# Substitutions in a minibinder against ribosomal silencing factor RsfS

The target was RsfS from Alphaproteobacteria, a factor that keeps the two ribosomal subunits from joining. Its binding site combined a largely hydrophobic stretch of β-sheet with a helical segment rich in aromatic residues, bordered by loops and several acidic side chains.

Target sequence: MLSLIKSTLEDDKAEDLVTIDLTDKTSLADHMVIATGSSSRRVAAMAEHIVEAIKDAGQGRASAEGTEQGDWVLVDTGDVIVHLFRPEVRAFYNIEEMWGVENPALKQQAARLY

The starting binder, a helical protein of 84 residues: SMTEKEKAEEAIEEVEELIEEVEEEIKGADEKEKRDSKRLLKFIKKFYGMVESLVEAGDDDYPEMQMALPVLIVYLRKFLKKLQ

This is the structural model for those sequences.
């Protein structure tokens, strides 16, 4: 499931893809995937493509929330939680911090301050 | 809009109910599970506090906020299912 999700996002040209192994951090899921889409329309399309790919592969069903707005979309596949953001929304919420992982959007912002 | 504000208020009620349920289930967990669960709940409550403050301080338009409460609900429901 993880590799299917990652390949789908790579085919959709997702940016700053981060994968977090959660198996020794929490029981919520096995992995978390966080990625950026360049527009709300692209973010929503990326989410819909993941849901369709999982269904087509016969790996159960996934649910997506937030596709109407496309600023932040959550896809819950059971074993993998996927967060898809527009760039400024990803930087603002900084959910990577919850898991002790560097947020690429904040790294870019800090580099500009030098 | 009133529709978005009404959705946020309902989601806040659900988050608070789920937190209470999680807290009750933690009481029955073993010591390792209690420690891991309390750490996760602390992060969830911190994020929830930020979200609630933004709703209170906002200019009544918060489209970026539409997902923060649903994310919390997903996390709390998965958390509760694991504890039960």
């Amino acid at each position: 499931m993880l590799s299917l999700i990652k390949s789908t996002l790579e085919d959709d040209k997702a940016e700053d893809l981060v994968t977090i192994d959660l198996t020794d951090k929490t029981s919520l899921a096995d992995h978390m995937v966080i990625a950026t889409g360049s527009s709300s329309r692209r973010v929503a399309a990326m989410a819909e493509h993941i849901v369709e790919a999982i269904k087509d592969a016969g790996q159960g069903r996934a649910s997506a929330e937030g596709t109407e707005q496309g600023d932040w979309v959550l896809v819950d596949t059971g074993d993998v939680i996927v967060h898809l953001f527009r760039p400024e929304v990803r930087a603002f919420y900084n959910i990577e911090e919850m898991w002790g992982v560097e947020n690429p959007a904040l790294k870019q912002q800090a580099a500009r301050l030098y | 809009s009133m529709t978005e504000k009404e959705k946020a208020e309902e989601a806040i009620e659900e988050v608070e109910e789920l937190i209470e349920e999680v807290e009750e289930e933690i009481k029955g967990a073993d010591e390792k599970e209690k420690r891991d669960s309390k750490r996760l709940l602390k992060f969830i409550k911190k994020f929830y506090g930020m979200v609630e403050s933004l709703v209170e301080a906002g200019d009544d338009d918060y489209p970026e906020m539409q997902m923060a409460l649903p994310v919390l609900i997903v996390y709390l429901r998965k958390f509760l299912k694991k504890l039960q």

All structures and outcomes here were predicted, and none was measured.

In the starting model, binder helix 2 laid L40, F43, F47, M50 and L54 along the target's helical residues F92, Y93, M98 and W99. Helix 3 crossed the sheet with M67, V71, V74, Y75 and K78. Each mutant was built on the best design so far, the baseline, and compared with it.

## 1. D36L and P70I

Here D36L and P70I were examined, and predicted binding was greatly enhanced. Binder P70, in helix 3, had only grazed target E65, whereas isoleucine packed against it. Position 36, in helix 2, made no steady contact before or after. Elsewhere, binder F47 lost target W72, and binder E64 came close to the like charge of target D71.

These contacts hardly accounted for so large a gain. Removing a proline may have steadied helix 3, though neither substitution was tested alone. Both were carried forward.

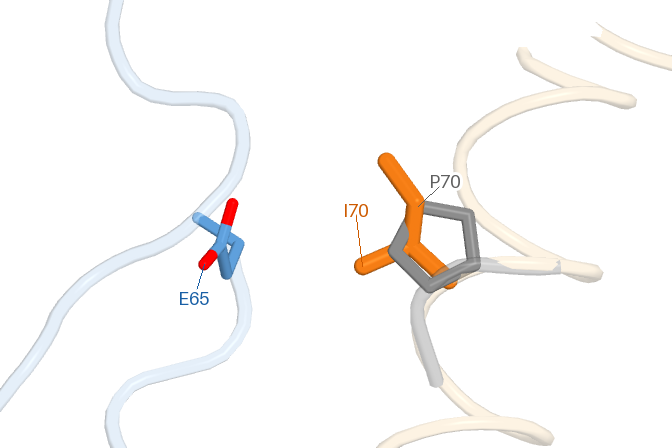
P70I beside target E65, with the old side chain in gray, the new one in orange and the target in blue. Here and below, any dashes link polar atoms that lie close in one sampled model; the text follows the consensus of the predictions, so the two can differ.

## 2. I70N and Y75T

Relative to the baseline, I70N with Y75T was predicted to bind far worse. Binder Y75, in helix 3, had rested against target L28, I81, H83 and M98 and hydrogen-bonded to H83, while binder I70 had covered target E65. The mutant could not be placed reliably on the target. Threonine was presumably too short to replace the ring, and asparagine gave up nonpolar surface. Neither was kept.

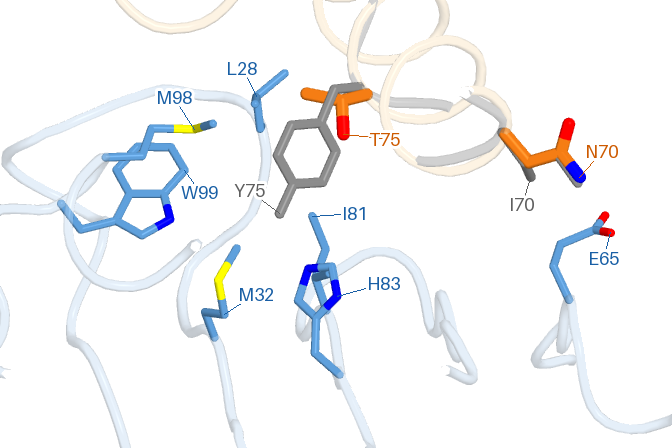
Y75T and I70N laid onto the baseline pose, near target L28, E65, I81, H83 and M98.

## 3. V71D and F79L

If I had to sum up the prediction for V71D with F79L, it would be "much worse". Binder V71 had sat on target W72, L74 and H83, and binder F79, further along helix 3, on target L28. The mutant adopted a different pose, its aspartate just brushing target M98 and its leucine meeting target Y93. The cost of burying a carboxylate against the sheet seemed the likeliest cause. The baseline stood.

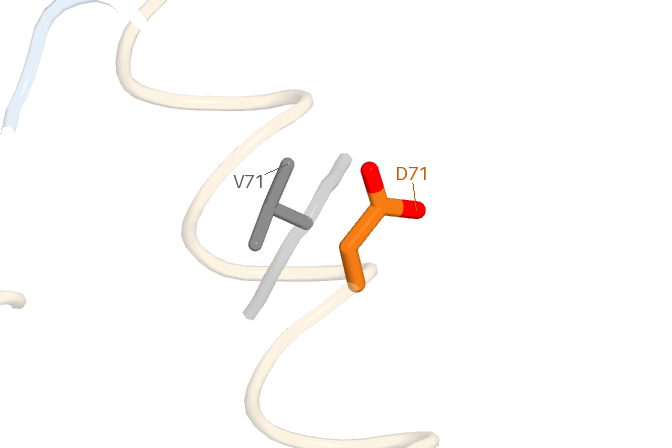
V71D with the old binder laid onto the new pose, and no target residue near enough to draw.

## 4. F47V and M67R

The binder with F47V and M67R was a far weaker predicted hit than the baseline. Binder F47, in helix 2, had packed against target Y93, I95 and M98, and binder M67, in helix 3, had stretched across target E65, G66, W72, V73 and L74. No dependable pose emerged. Shrinking one hydrophobic side chain and charging the other plausibly loosened both helices' hold, and the pair was dropped.

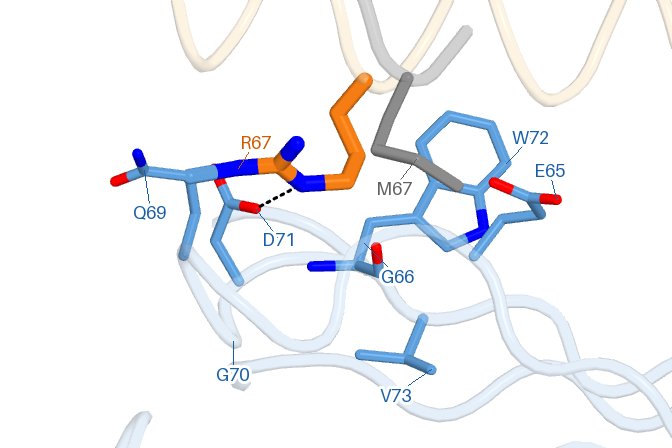
M67R with target E65, G66, Q69, D71, W72 and V73.

## 5. F43W and M67Y

With F43W and M67Y made, binding was expected to be much poorer. Binder F43, in helix 2, had touched target M98, while binder M67 had followed the sheet around target W72. The mutant's placement was too uncertain to read new contacts from. Larger, rigid rings may not have fitted these spaces, and the baseline was retained.

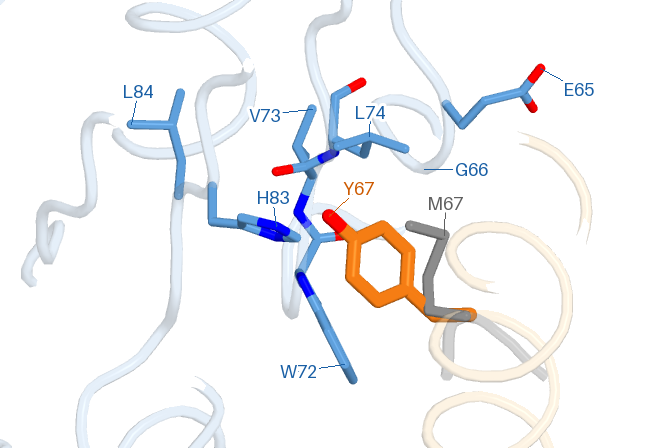
M67Y laid onto the baseline pose, near target E65, G66, W72, V73 and L74.

## 6. Y75K and K78T

Here Y75K and K78T were examined, and modelled binding was sharply diminished. Binder K78, in helix 3, had formed a salt bridge with target D76, packed along L28 and I81, and hydrogen-bonded to the target backbone at L28 and G78. Threonine offered neither that reach nor that charge, and lysine at binder position 75 removed the ring beside target H83. With no trustworthy pose, I could only infer that a lysine one turn away was no substitute. Both were discarded.

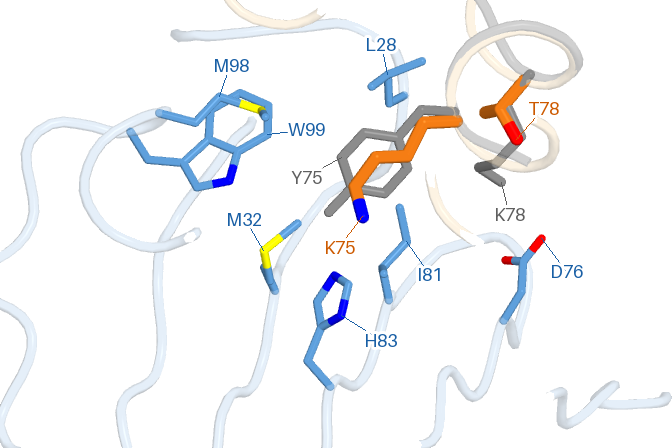
Y75K and K78T laid onto the baseline pose, near target L28, D76, I81, H83 and M98.

## 7. F43N and E64I

Relative to the baseline, F43N with E64I was predicted to bind better. Binder E64, early in helix 3, had held its negative charge near target D71. Isoleucine still touched D71 and traded target W72 for V89 and Y93. At binder position 43, packing against target M98 gave way to a hydrogen bond with its backbone. Binder F47 also regained target W72, and binder Y75 picked up target M32 and W99.

Relief of charge repulsion, added packing and the new hydrogen bond could each have helped. Both substitutions entered the baseline.

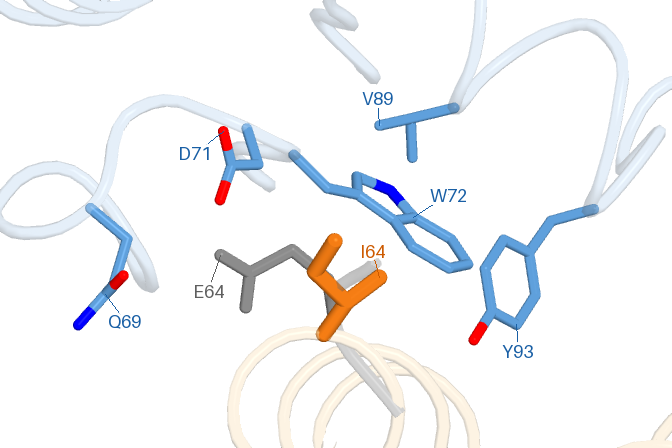
E64I with target Q69, D71, W72, V89 and Y93.

## 8. F47Y and I70F

In a word, the prediction for F47Y with I70F was "neutral". Binder Y47 kept target Y93, I95 and M98, lost W72, and added a hydrogen bond to the Y93 backbone. Binder F70 reached target L74 as well as E65, and binder Y75 gained a hydrogen bond to target W99. Against that, binder K78 lost its packing with target D76 and its bond to the G78 backbone. The gains and losses may have cancelled, and the baseline stayed.

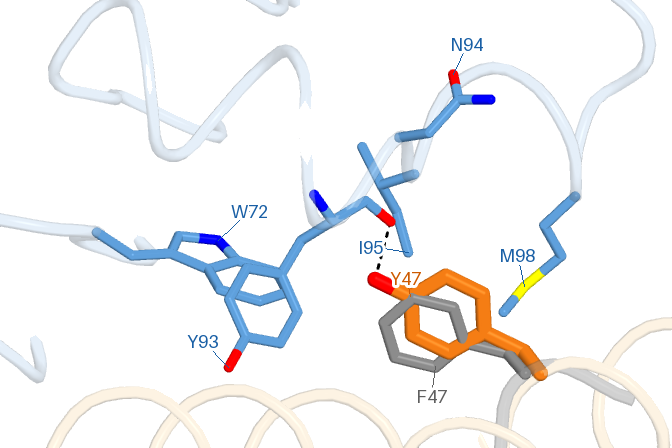
F47Y with target W72, Y93, N94, I95 and M98.

## 9. I64M and A68Y

The binder with I64M and A68Y was a much weaker computed hit than the baseline. Locally, little looked amiss: binder M64 added target W72 and a backbone hydrogen bond to target Y93, while binder Y68, in helix 3, touched target W72 and Y93 as alanine had. On helix 2, however, F47 lost target W72 and Y93, and L54 lost target F92. I suspected that the added bulk wedged that helix away. The pair was not kept.

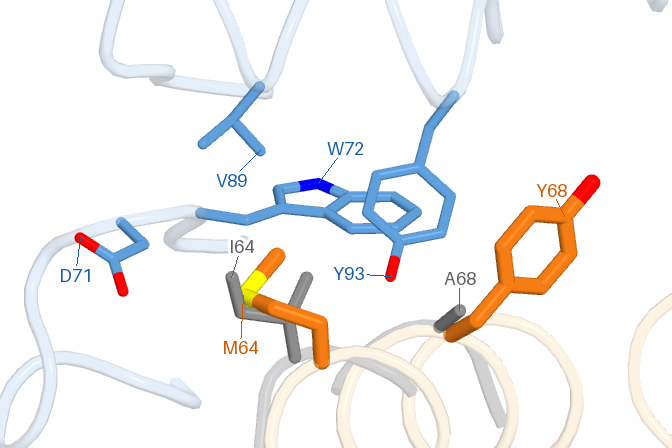
I64M and A68Y with target D71, W72, V89 and Y93.

## 10. P63T and V74F

With P63T and V74F made in helix 3, binding was expected to be comparable. Binder position 63 remained peripheral, skimming target Q69 and now D71. Binder F74 extended beyond target L74 to D76 and I81, and binder D60 gained a hydrogen bond to target Y93. But binder Y75 lost target I81, and binder K78 lost its salt bridge to target D76. The new ring seemed to take over surface its neighbours had used, and the baseline was unchanged.

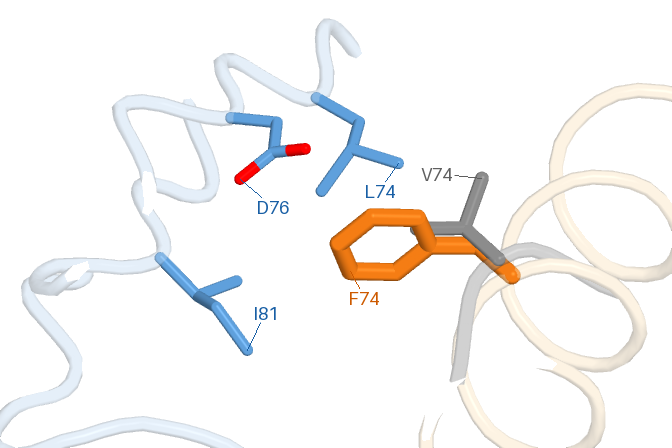
V74F with target L74, D76 and I81.

## 11. I64V and M67V

Here I64V and M67V were examined, and predicted binding was essentially unaffected. Binder V64 kept target D71 and Y93 and exchanged V89 for W72. Binder V67 retained only target W72 from methionine's broad footprint, and binder K78 lost some contact with target D76 and G78. The contacts did not explain why this cost so little, though both positions stayed aliphatic. Neither valine was carried forward.

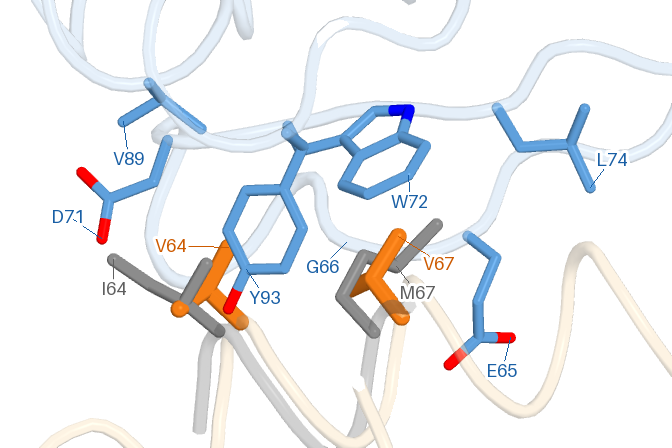
I64V and M67V with target E65, D71, W72, L74, V89 and Y93.

## 12. S53G and F79M

Relative to the baseline, S53G with F79M was predicted to bind better. Binder position 53, in helix 2, had no steady target contact in either form, and binder M79 lay on target L28 as phenylalanine had. The differences appeared elsewhere: binder E33 hydrogen-bonded to target S27, binder L36 met target K25, and binder L40 reached target M98. Binder Y75 lost target I81, and binder K78 its bond to the target G78 backbone.

A flexible methionine may have let helix 2 settle against the target loop, but its effect was not separated from the glycine's. Both joined the baseline.

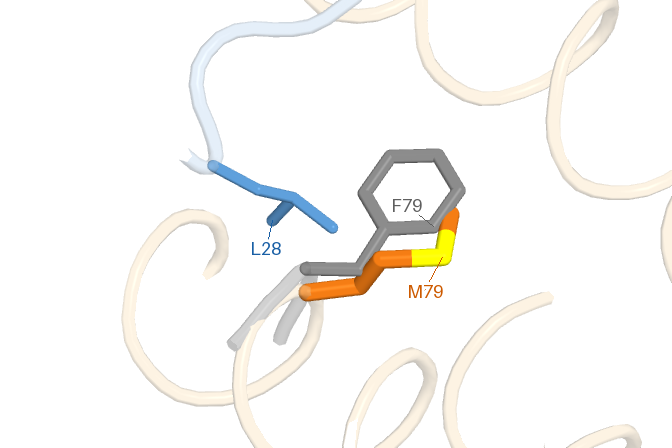
F79M with target L28.

## 13. V71Q and K78D

Summed up briefly, the prediction for V71Q with K78D was "far worse". Binder Q71 lost target W72 and scarcely reached L74 and H83. Binder D78 gave up target D76 and I81, hydrogen-bonding instead to T26 and S27 in the target loop, while binder E33 and L40 also lost contacts. A polar group probably suited the patch under position 71 poorly, as with V71D, and an aspartate at 78 would tend to repel target D76. The baseline held.

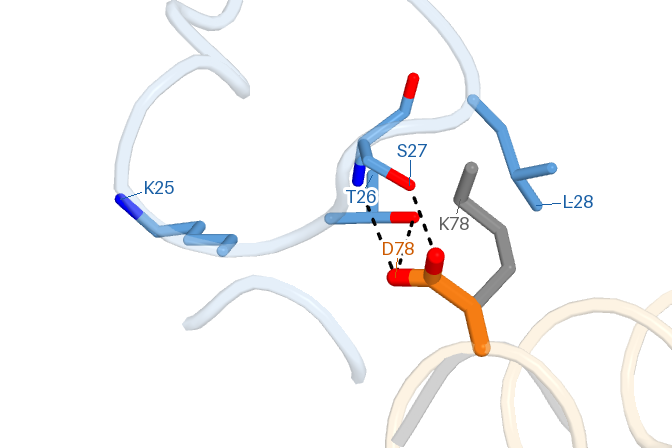
K78D with the old binder laid onto the new pose, near target K25, T26, S27 and L28.

## 14. V74Y and K78W

The binder with V74Y and K78W was a far weaker modelled hit than the baseline. Binder Y74 hydrogen-bonded to target D76, and binder W78 packed against target L28, A29 and I81, but the salt bridge was gone. Binder L40 also lost target L28 and M98, and binder M67 lost target G66. Since mutant 10 had shed the bridge without a net penalty, crowding by two large rings probably contributed. Neither was retained.

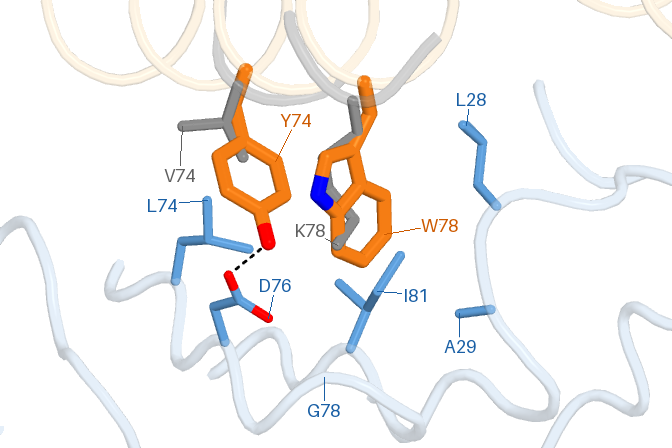
K78W and V74Y with target L28, A29, L74, D76 and I81.

## 15. R39Y and K78Y

With R39Y and K78Y made, binding was expected to be far poorer. Binder R39, in helix 2, had only brushed target D24, and tyrosine there found no steady partner. Binder Y78 kept target L28 but lost I81, and replaced the salt bridge to D76 with a hydrogen bond. Binder M67 lost target G66 and V73, and binder Y75 its hydrogen bond to target W99. A neutral ring again seemed a poor stand-in for a slender cation, and the pair was dropped.

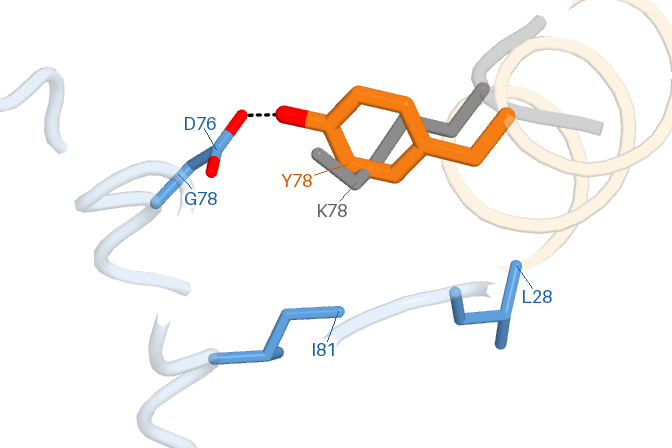
K78Y with target L28, D76, G78 and I81.

## 16. Y75I and K78I

Here Y75I and K78I were examined, and computed binding was greatly diminished. Binder Y75 had packed among target M32, H83, M98 and W99, hydrogen-bonding to H83 and W99, while binder K78 had paired with target D76. Each isoleucine touched only target L28. Hydrophobicity alone apparently could not replace these long side chains with polar tips, so the baseline remained.

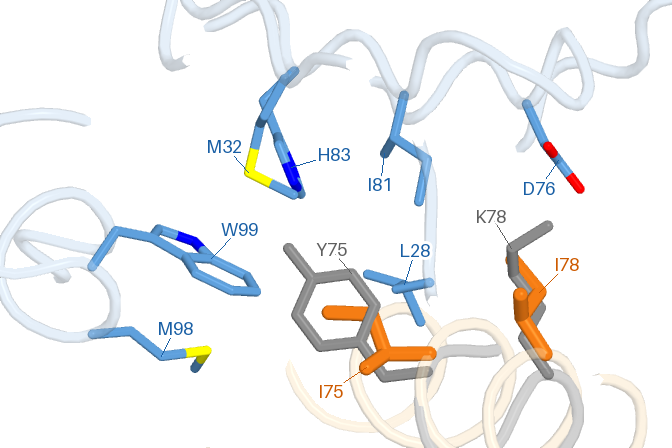
Y75I and K78I with target L28, M32, D76, H83, M98 and W99.

## 17. K46M and A68I

Relative to the baseline, K46M with A68I was predicted to bind much worse. Binder K46, in helix 2, had formed a salt bridge with target E97, whereas methionine made no lasting contact. Binder I68 still touched target W72 and Y93, but binder F47 lost both, as it had in the mutant carrying A68Y. That recurrence suggested that bulk at position 68 displaced F47, although the lost salt bridge may also have mattered. Neither substitution was kept.

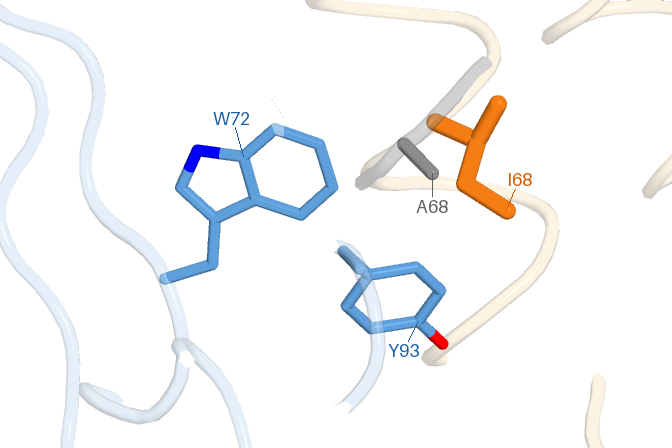
A68I with target W72 and Y93.

## The final design and what RsfS wants from a binder

The best design was mutant 12, which carried D36L, F43N, S53G, E64I, P70I and F79M and was predicted to bind far better than the start, with a confidently modelled interface.

Final sequence: SMTEKEKAEEAIEEVEELIEEVEEEIKGADEKEKRLSKRLLKNIKKFYGMVEGLVEAGDDDYPIMQMALIVLIVYLRKMLKKLQ

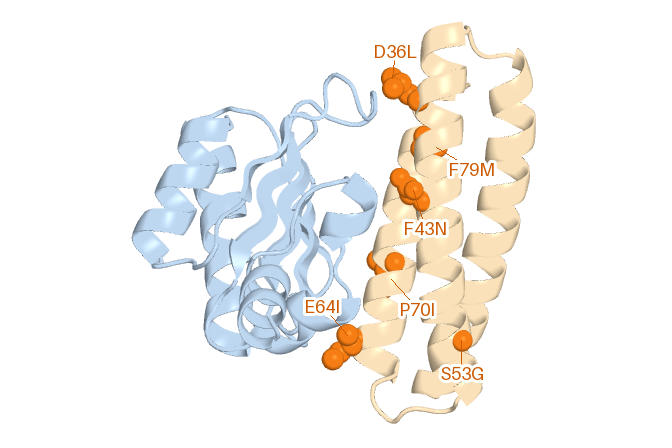
The final complex, with the target in pale blue, the binder in pale orange and side chains that differ from the start as orange spheres.

The predictions favored a close-fitting hydrophobic centre, with binder F47, I64, M67, A68 and V71 gathered around target W72, L74 and Y93. Position 68 seemed to need a small side chain, 71 a nonpolar one and 47 an aromatic one, while aliphatic residues suited 64 and 67. Alongside these, the models favored binder Y75 hydrogen-bonding to target H83 and W99, and binder K78 and K46 facing target D76 and E97. Binder N43 reached the target M98 backbone, and binder L36, L40 and M79 covered the target loop from K25 to L28. Binder positions 70 and 74 tolerated phenylalanine.

Because substitutions came in pairs, each of these preferences remained an inference. The predictions argued against bulk at binder position 68, polar residues at 71, arginine or tyrosine at 67, and replacing Y75 or K78. More tentatively, they disfavored proline at 70 and an acid at 64, opposite target D71.